The site on this DUF1330 domain-containing protein, a bacterial target, posed a problem of mixed chemistry. Greasy side chains on its strands lay beside a helical surface rich in charged and polar groups, so a binder had to cover the former without stranding the latter away from water.

Target sequence: MLTKRLTLIAALYLHAGREAEFAKFETAAAEIMGRYGGTIERRIGVAPGSGENLPYEVHILSFPDERSFQGYRTDPDLEALGDLRALAIRETVLWLGTELPAYGS

Starting nanobody sequence: EVQLQASGGGLVQPGGSLRLSCAASGITVSIISTSWYRQAPGKQREVVATIFSDGSTKYQDSVEGRFTISRDMAKNTVYLQMNSLKPEDTAVYFCNAFVLRSGFKDYWGQGTQVTVSS

Modelled complex:
């Protein structure tokens, strides 16, 4: 039986000047995410100056199910990256989403 | 307001059994993931058992075969049956509810002490 994937939207706000640390963290986190079938479907850089209080990046993420996301969230290797994450990321805003068909489908 | 009430801890001899209870209010246990964590003195809190919204379960390797997580939907309560207890199981046990559909929120009960000692 096919099960619809869990879709998440993440807005990532960085501490000033920490782009290199963010890239290091996200590279490691993406590898760990893959162990649980998670993927970054879209990775969007937010253009500086396009608004106020902008996130640095917006990610559209997916996981096979809630169980997989919970596994990723509590992975010991991800938890070991906590200091690097905190150095790089000021705030993360998460939303649960549903992928919708294109208009006219 | 979401509240979790953990109970059932105590002092027991090695090889003994205890049943922990986590009574929930403000949320429904059938639509969330509920976990039991434990924390021994000077150690990080660790997950020992999870029951997912679909009723499937996952256990830490060190407790698999000895502990059983279950739920009673009528009482809105999650249980941890702990058998064949070892001194290494001595810890404060906490129940946790993870509510994905309410903003990725973790809710924690107060701890209940389990002591396994001869």
């Amino acid at each position: 039986m096919l099960t619809k994937r869990l879709t998440l939207i993440a807005a990532l706000y960085l501490h000033a000047g920490r782009e290199a640390e963010f890239a290091k963290f996200e590279t490691a986190a993406a590898e760990i995410m893959g162990r649980y079938g998670g993927t970054i479907e879209r990775r969007i850089g937010v253009a500086p100056g396009s608004g106020e209080n902008l996130p640095y990046e917006v990610h559209i993420l997916s996981f096979p199910d809630e169980r997989s996301f919970q596994g990723y969230r509590t992975d010991p290797d991800l938890e070991a990256l906590g200091d690097l994450r905190a150095l790089a990321i000021r705030e993360t805003v998460l939303w649960l989403g549903t992928e919708l068909p294109a208009y006219g489908s | 307001e979401v509240q979790l009430q953990a109970s059932g801890g105590g002092l027991v001899q090695p090889g003994g059994s205890l049943r922990l209870s986590c009574a929930a209010s403000g949320i429904t246990v059938s639509i969330i993931s509920t976990s039991w964590y434990r924390q021994a003195p000077g150690k990080q809190r660790e997950v020992v058992a999870t029951i997912f919204s679909d009723g499937s379960t996952k256990y830490q390797d060190s407790v698999e075969g000895r502990f059983t997580i279950s739920r009673d939907m009528a009482k809105n309560t999650v249980y941890l049956q702990m058998n064949s207890l070892k001194p290494e199981d001595t810890a404060v046990y906490f129940c946790n509810a993870f509510v994905l559909r309410s903003g990725f929120k973790d809710y924690w009960g107060q701890g209940t002490q389990v002591t396994v000692s001869s």

Residues are numbered sequentially along each chain, without an antibody numbering scheme. Every structure here, and every gain, loss or tie, is a computational estimate rather than a measurement.

At the start, the binder's Leu100 and Phe104, in the CDR3 loop, lay against a hydrophobic patch that included the target's Phe69 and Leu96. The binder's Phe98, Phe52, Ser56 and Asp106 met the helical surface around the target's Arg67, Gln70 and Arg73. Each design was made from, and compared with, the best so far, called the template.

## Design 1

With Ser33 to Arg, Ser35 to Arg, Ser56 to Gln and Phe104 to Met, the predicted interaction lost a great deal of strength against the template. The binder's Phe104 had rested among the target's Leu8, Phe69, Leu94, Trp95 and Leu96, and methionine may have filled that space less well. The new CDR1 arginines also added bulk and positive charge opposite an already arginine-rich surface. No reliable pose emerged to separate these explanations.

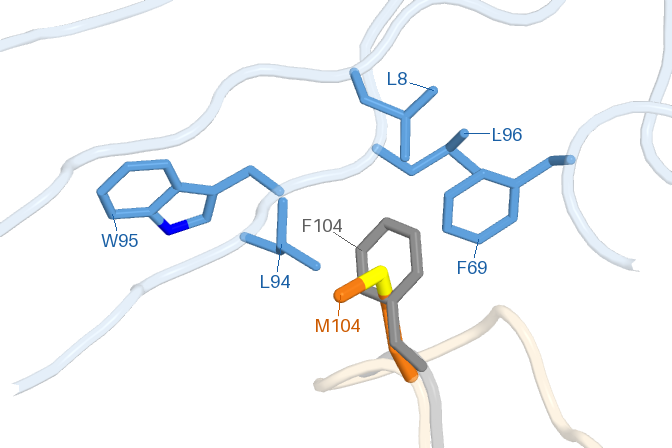
Phe104 to Met, overlaid on the template's pose near the target's Leu8, Phe69 and Leu94 to Leu96, with the old side chain gray, the new one orange and target residues blue. Dashes in these pictures mark polar contacts in a single prediction; the text counts only contacts that most of the models share.

## Design 2

When the binder underwent Ser33 to Leu and Ser56 to Met, its complex was predicted to form less readily. Ser33 had no stable contact, but Ser56, in CDR2, had hydrogen-bonded to the target's Arg67. Methionine is a poor substitute for that hydroxyl, a plausible cost, though the placement was uncertain.

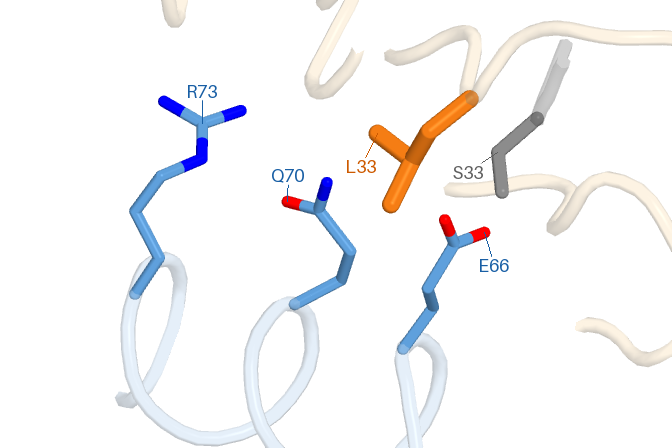
Ser33 to Leu, with the target's Glu66, Gln70 and Arg73.

## Design 3

The variant carrying Ser35 to Asp, Phe52 to Gln, Phe98 to Tyr and Leu100 to Ile lost predicted affinity. The binder's Phe52 had lain against the target's Arg67 and Gln70, whose flat end groups suit an aromatic face. Glutamine gave up that ring, while isoleucine reshaped a side chain that had touched the hydrophobic patch. Without a dependable pose, no edit could be singled out.

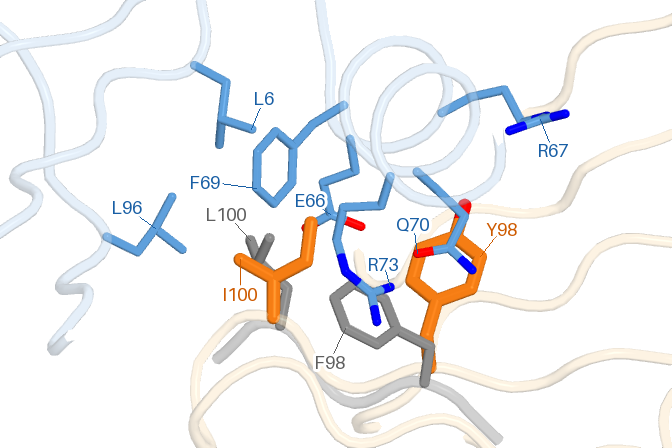
Leu100 to Ile and Phe98 to Tyr, amid target residues including Leu6, Phe69, Arg73 and Leu96.

## Design 4

In this model, Phe98 to Tyr and Phe104 to Met appeared to leave the binder worse at binding the target. Phe98 had nestled against the target's Phe69, Gln70 and Arg73. Both edits were conservative, yet the pose became uncertain, suggesting that at least one position was particular about shape or polarity.

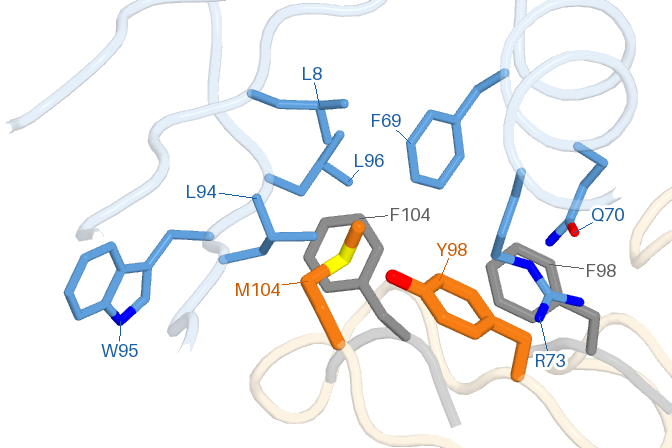
Phe104 to Met and Phe98 to Tyr, with target residues including Leu8, Phe69, Arg73 and Leu94.

## Design 5

Our model estimated that Ser33 to Met and Ser53 to Arg diminished binding. The binder's Ser53 had only grazed the target's Glu66. An arginine there might have paired with that acid, but no trustworthy pose showed it, and the sparse original contacts did not explain the loss.

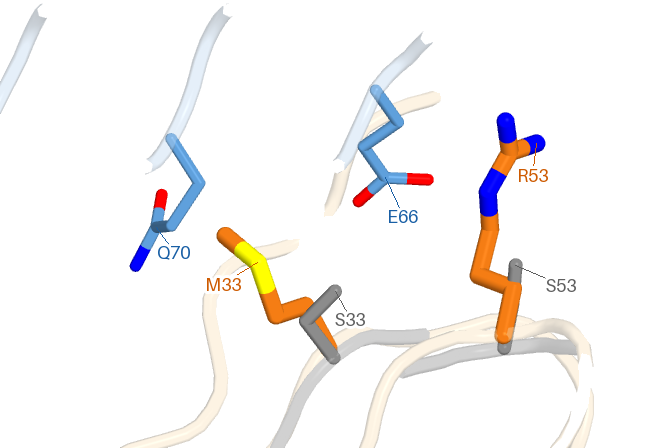
Ser33 to Met and Ser53 to Arg, overlaid on the template's pose beside the target's Glu66 and Gln70.

## Design 6

After Phe52 to Gln and Phe98 to Val, the modelled interaction was much weaker than the template's. These edits removed the rings flanking the target's Gln70. Neither replacement offered a broad, flat surface, which may be why the binder found no settled position.

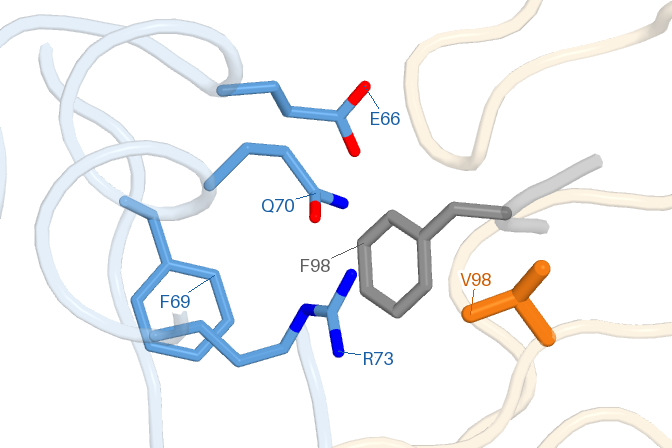
Phe98 to Val, with the target's Glu66, Phe69, Gln70 and Arg73.

## Design 7

Given Thr57 to Gln, Phe98 to Trp, Arg101 to Val and Phe104 to Ile, the complex was expected to form less readily. The binder's Thr57 had been peripheral, and Arg101 had leaned on the target's Leu96. Both CDR3 phenylalanines gave way to other hydrophobic residues, so greasiness alone seemed insufficient, although the pose was unresolved and the other edits may have contributed.

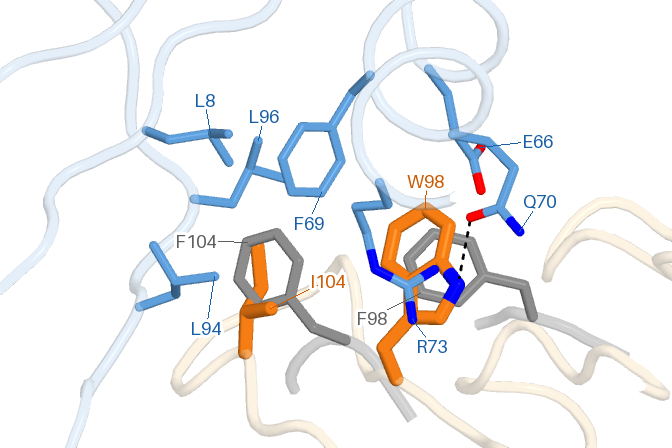
Phe104 to Ile and Phe98 to Trp, among target residues including Leu8, Phe69, Arg73 and Leu96.

## Design 8

The variant with Phe52 to Glu, Phe98 to Glu, Leu100 to Phe and Arg101 to Phe lost much of its predicted affinity. Acids might seem natural partners for the target's Arg67 and Arg73, but they replaced rings that had covered the helix, and burying a carboxylate is costly. That remained an inference, since the binder could not be placed reliably.

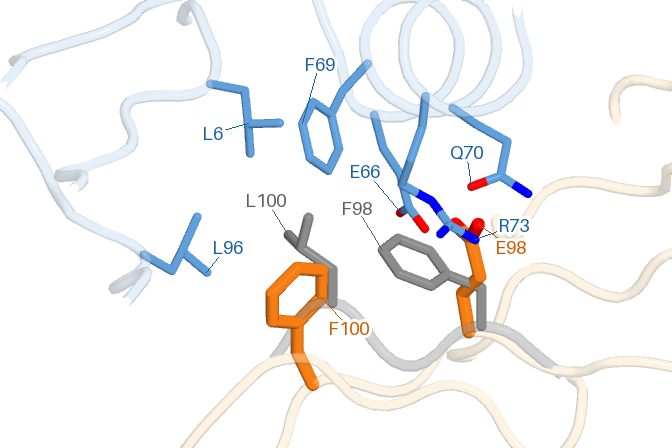
Leu100 to Phe and Phe98 to Glu, overlaid on the template's pose near the target's Leu6, Phe69, Arg73 and Leu96.

## Design 9

Ser33 to Tyr, Ser53 to Asn, Leu100 to Asn and Phe104 to Trp appeared, in this model, to make the binder worse at binding. Its Leu100 had touched the target's Leu6, Glu66, Phe69 and Leu96. Asparagine offered less nonpolar surface there, and tryptophan may have crowded the patch nearby. The pose was again doubtful, and the starting sequence remained the template.

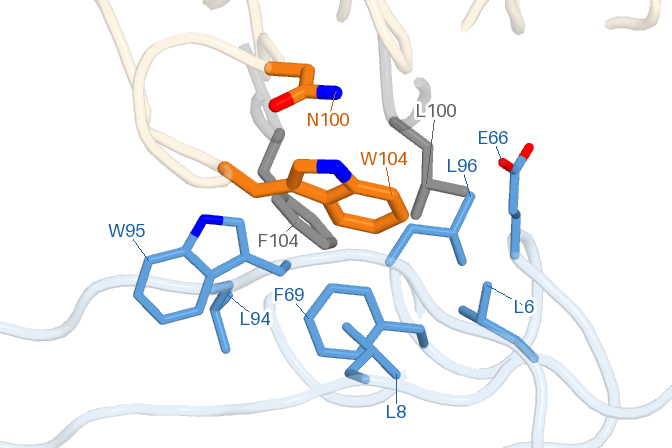
Phe104 to Trp and Leu100 to Asn, with target residues including Leu6, Leu8, Phe69 and Leu96.

## Design 10

Our model estimated that Ile32 to Arg, Leu100 to Tyr, Arg101 to Ala and Gly103 to Arg greatly boosted binding. Positions 32 and 103 had lacked stable contacts. Now the binder's Arg32, in CDR1, formed a salt bridge with the target's Glu66, while Arg103 paired with Glu91, hydrogen-bonded to the Thr92 backbone and lay along Val93.

The binder's Tyr100 left leucine's contacts with Leu6, Glu66 and Phe69, settling against the target's Trp95 and Leu96 and hydrogen-bonding to the Leu96 backbone. Ala101 gave up arginine's contact with Leu96. Elsewhere, the binder's Ser33 gained a hydrogen bond to the target's Gln70, and framework Gln44 reached the Pro76 backbone and Ala80.

Matching the target's acids and its strand backbone probably helped, though no edit was isolated. This design became the template.

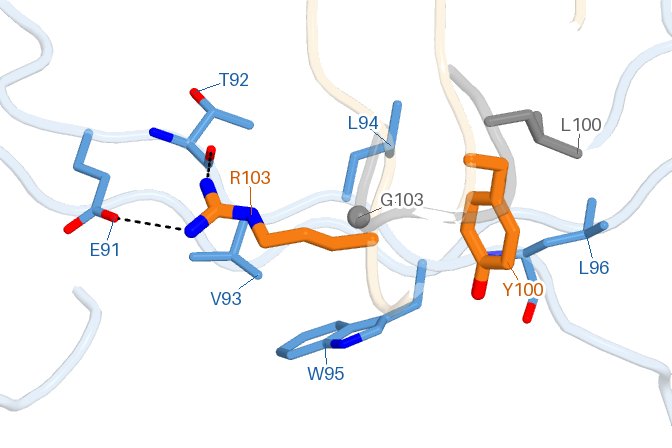
Leu100 to Tyr and Gly103 to Arg along the target's Glu91 to Leu96, with the earlier binder overlaid on this design's pose.

## Design 11

With Arg32 to Ile and Ala101 to Arg, the computed interaction lost substantial strength against the template. These reversions removed the partner for the target's Glu66 and restored a long side chain in CDR3. Tyr100 and Arg103 were retained but did not secure a reliable pose, so Arg32, Ala101 or both evidently mattered.

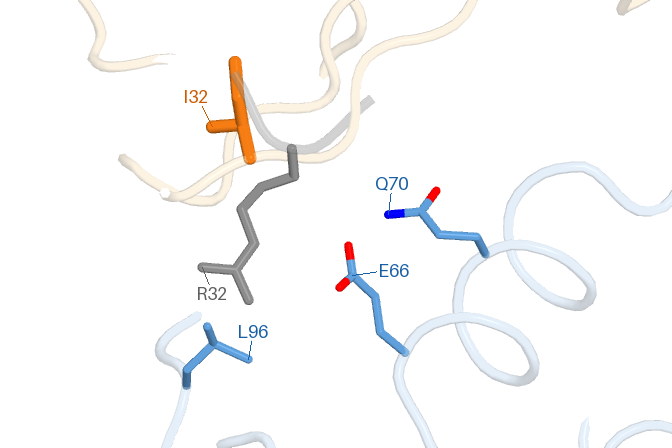
Arg32 to Ile, with the target's Glu66, Gln70 and Leu96.

## Design 12

When the binder underwent Phe52 to Tyr and Ser102 to Gly, the complex was predicted to form more readily. Tyr52 kept the ring against the target's Arg67 and Gln70, and Gly102 kept serine's backbone hydrogen bond to Trp95. The unchanged contacts did not explain the gain, although a hydroxyl might suit those polar surroundings and glycine might ease the loop's turn. Both edits entered the template.

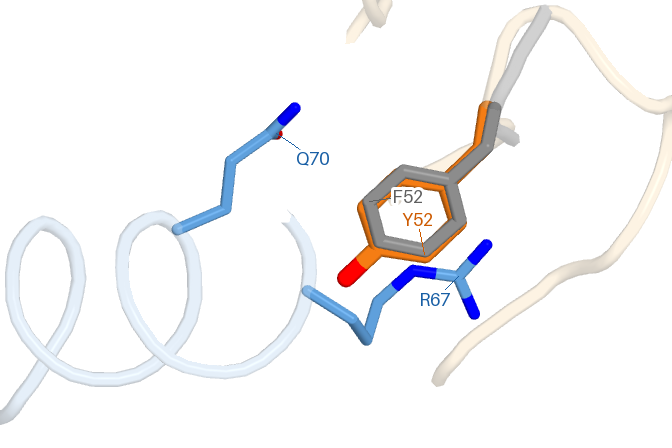
Phe52 to Tyr, beside the target's Arg67 and Gln70.

## Design 13

The variant bearing Phe98 to Gln and Asp106 to Val suffered a large loss of predicted affinity. The binder's Phe98 had lain against the target's Arg73 while Asp106 formed a salt bridge with it. Removing ring and charge together probably left that arginine poorly matched, though no credible pose was obtained.

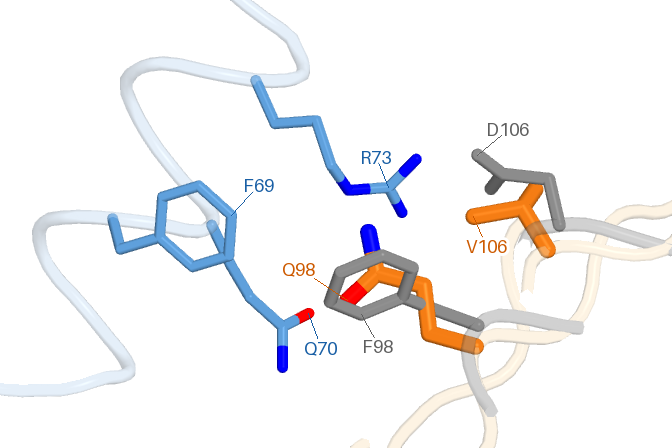
Phe98 to Gln and Asp106 to Val, overlaid on the template's pose near the target's Phe69, Gln70 and Arg73.

## Design 14

In this model, Ser33 to Ala, Asn96 to Gln, Phe98 to Gly and Gly102 to Pro appeared to leave the binder far worse at binding. Its Asn96 had merely brushed the target's Arg73, but the other edits removed the hydroxyl bonded to Gln70, stripped away a central ring and constrained the backbone beside Trp95. Any of these could have unsettled the pose, which was indeterminate.

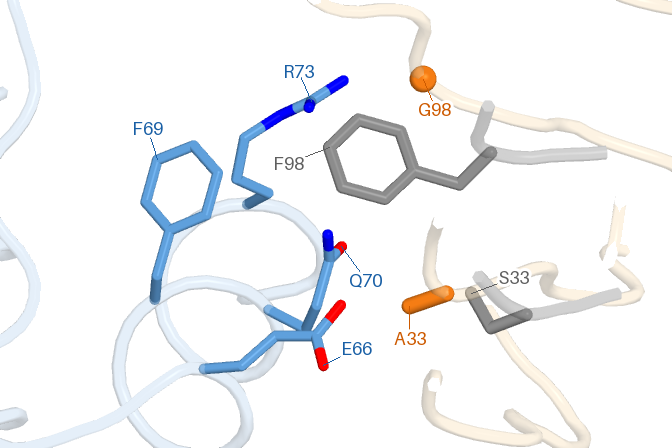
Phe98 to Gly and Ser33 to Ala, with the target's Glu66, Phe69, Gln70 and Arg73.

## Design 15

Our model estimated that Asp54 to Gln and Ser56 to Pro sharply diminished binding. The binder's Asp54 had formed a salt bridge with the target's Arg67, whereas Gln54 made no lasting contact. Pro56 still touched Arg67 but lacked serine's hydrogen bond, and Gln44 lost its bond to the target's Pro76 backbone. Arg67 apparently needed polar partners as well as cover.

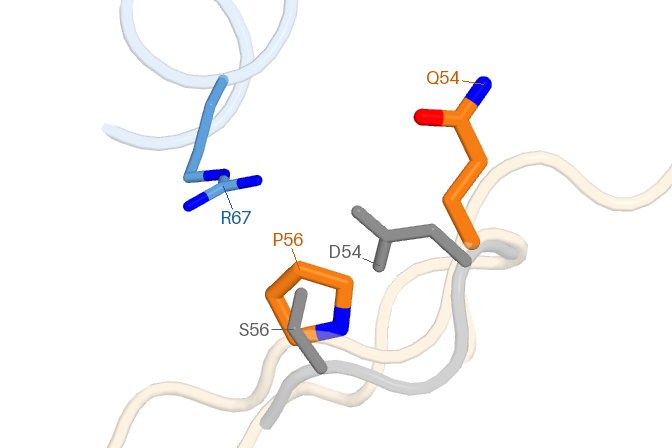
Ser56 to Pro and Asp54 to Gln, around the target's Arg67.

## Design 16

After Ser33 to Leu, Tyr100 to Met, Arg103 to Phe and Phe104 to Tyr, the predicted interaction was far weaker than the template's. The edits removed the binder's polar partners for the target's Gln70 and Glu91, took a ring from beside Trp95 and added a hydroxyl at the hydrophobic patch. With the pose uncertain, their separate costs were unknown.

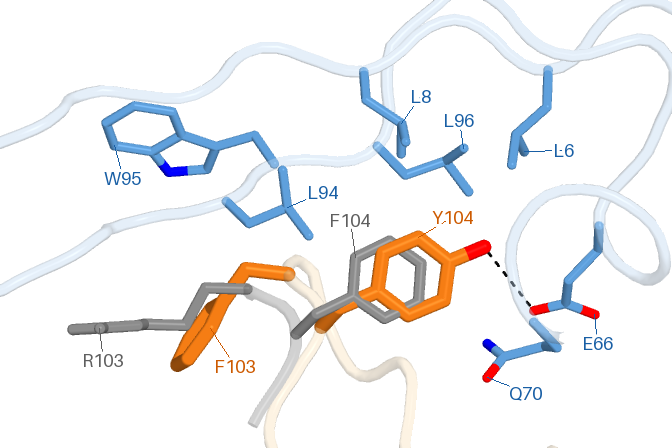
Phe104 to Tyr and Arg103 to Phe, with target residues including Leu8, Leu94, Trp95 and Leu96.

## What the predictions favored

Design 12 was best overall, with a confidently modelled interface and far stronger predicted binding than the start. It carried Ile32 to Arg, Phe52 to Tyr, Leu100 to Tyr, Arg101 to Ala, Ser102 to Gly and Gly103 to Arg.

Final sequence: EVQLQASGGGLVQPGGSLRLSCAASGITVSIRSTSWYRQAPGKQREVVATIYSDGSTKYQDSVEGRFTISRDMAKNTVYLQMNSLKPEDTAVYFCNAFVYAGRFKDYWGQGTQVTVSS

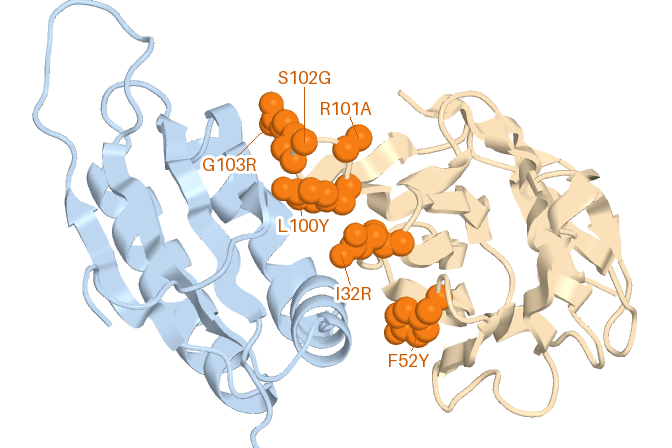
The final complex, with the target pale blue, the binder pale orange and side chains differing from the start as orange spheres.

The predictions favored an aromatic core: the binder's Phe98 against the target's Phe69, Gln70 and Arg73, Phe104 in the hydrophobic patch, Tyr100 beside Trp95 and Leu96, and Tyr52 over Arg67. Small residues at binder positions 101 and 102 accompanied a CDR3 backbone hydrogen-bonded to the target's Leu94 and Trp95.

Around that core they favored complementary charges: the binder's Arg32, Arg103 and framework Arg45 for the target's Glu66, Glu91 and Glu79, and its Asp54 and Asp106 for Arg67 and Arg73. Serines at 33 and 56 supplied hydrogen bonds to the helix.

Every design that replaced Phe98, Phe104, Ser33 or Ser56, or removed the ring at 52, fared worse, though always with other edits present. The predictions thus argued against disturbing those side chains, or trading the charged partners for neutral ones.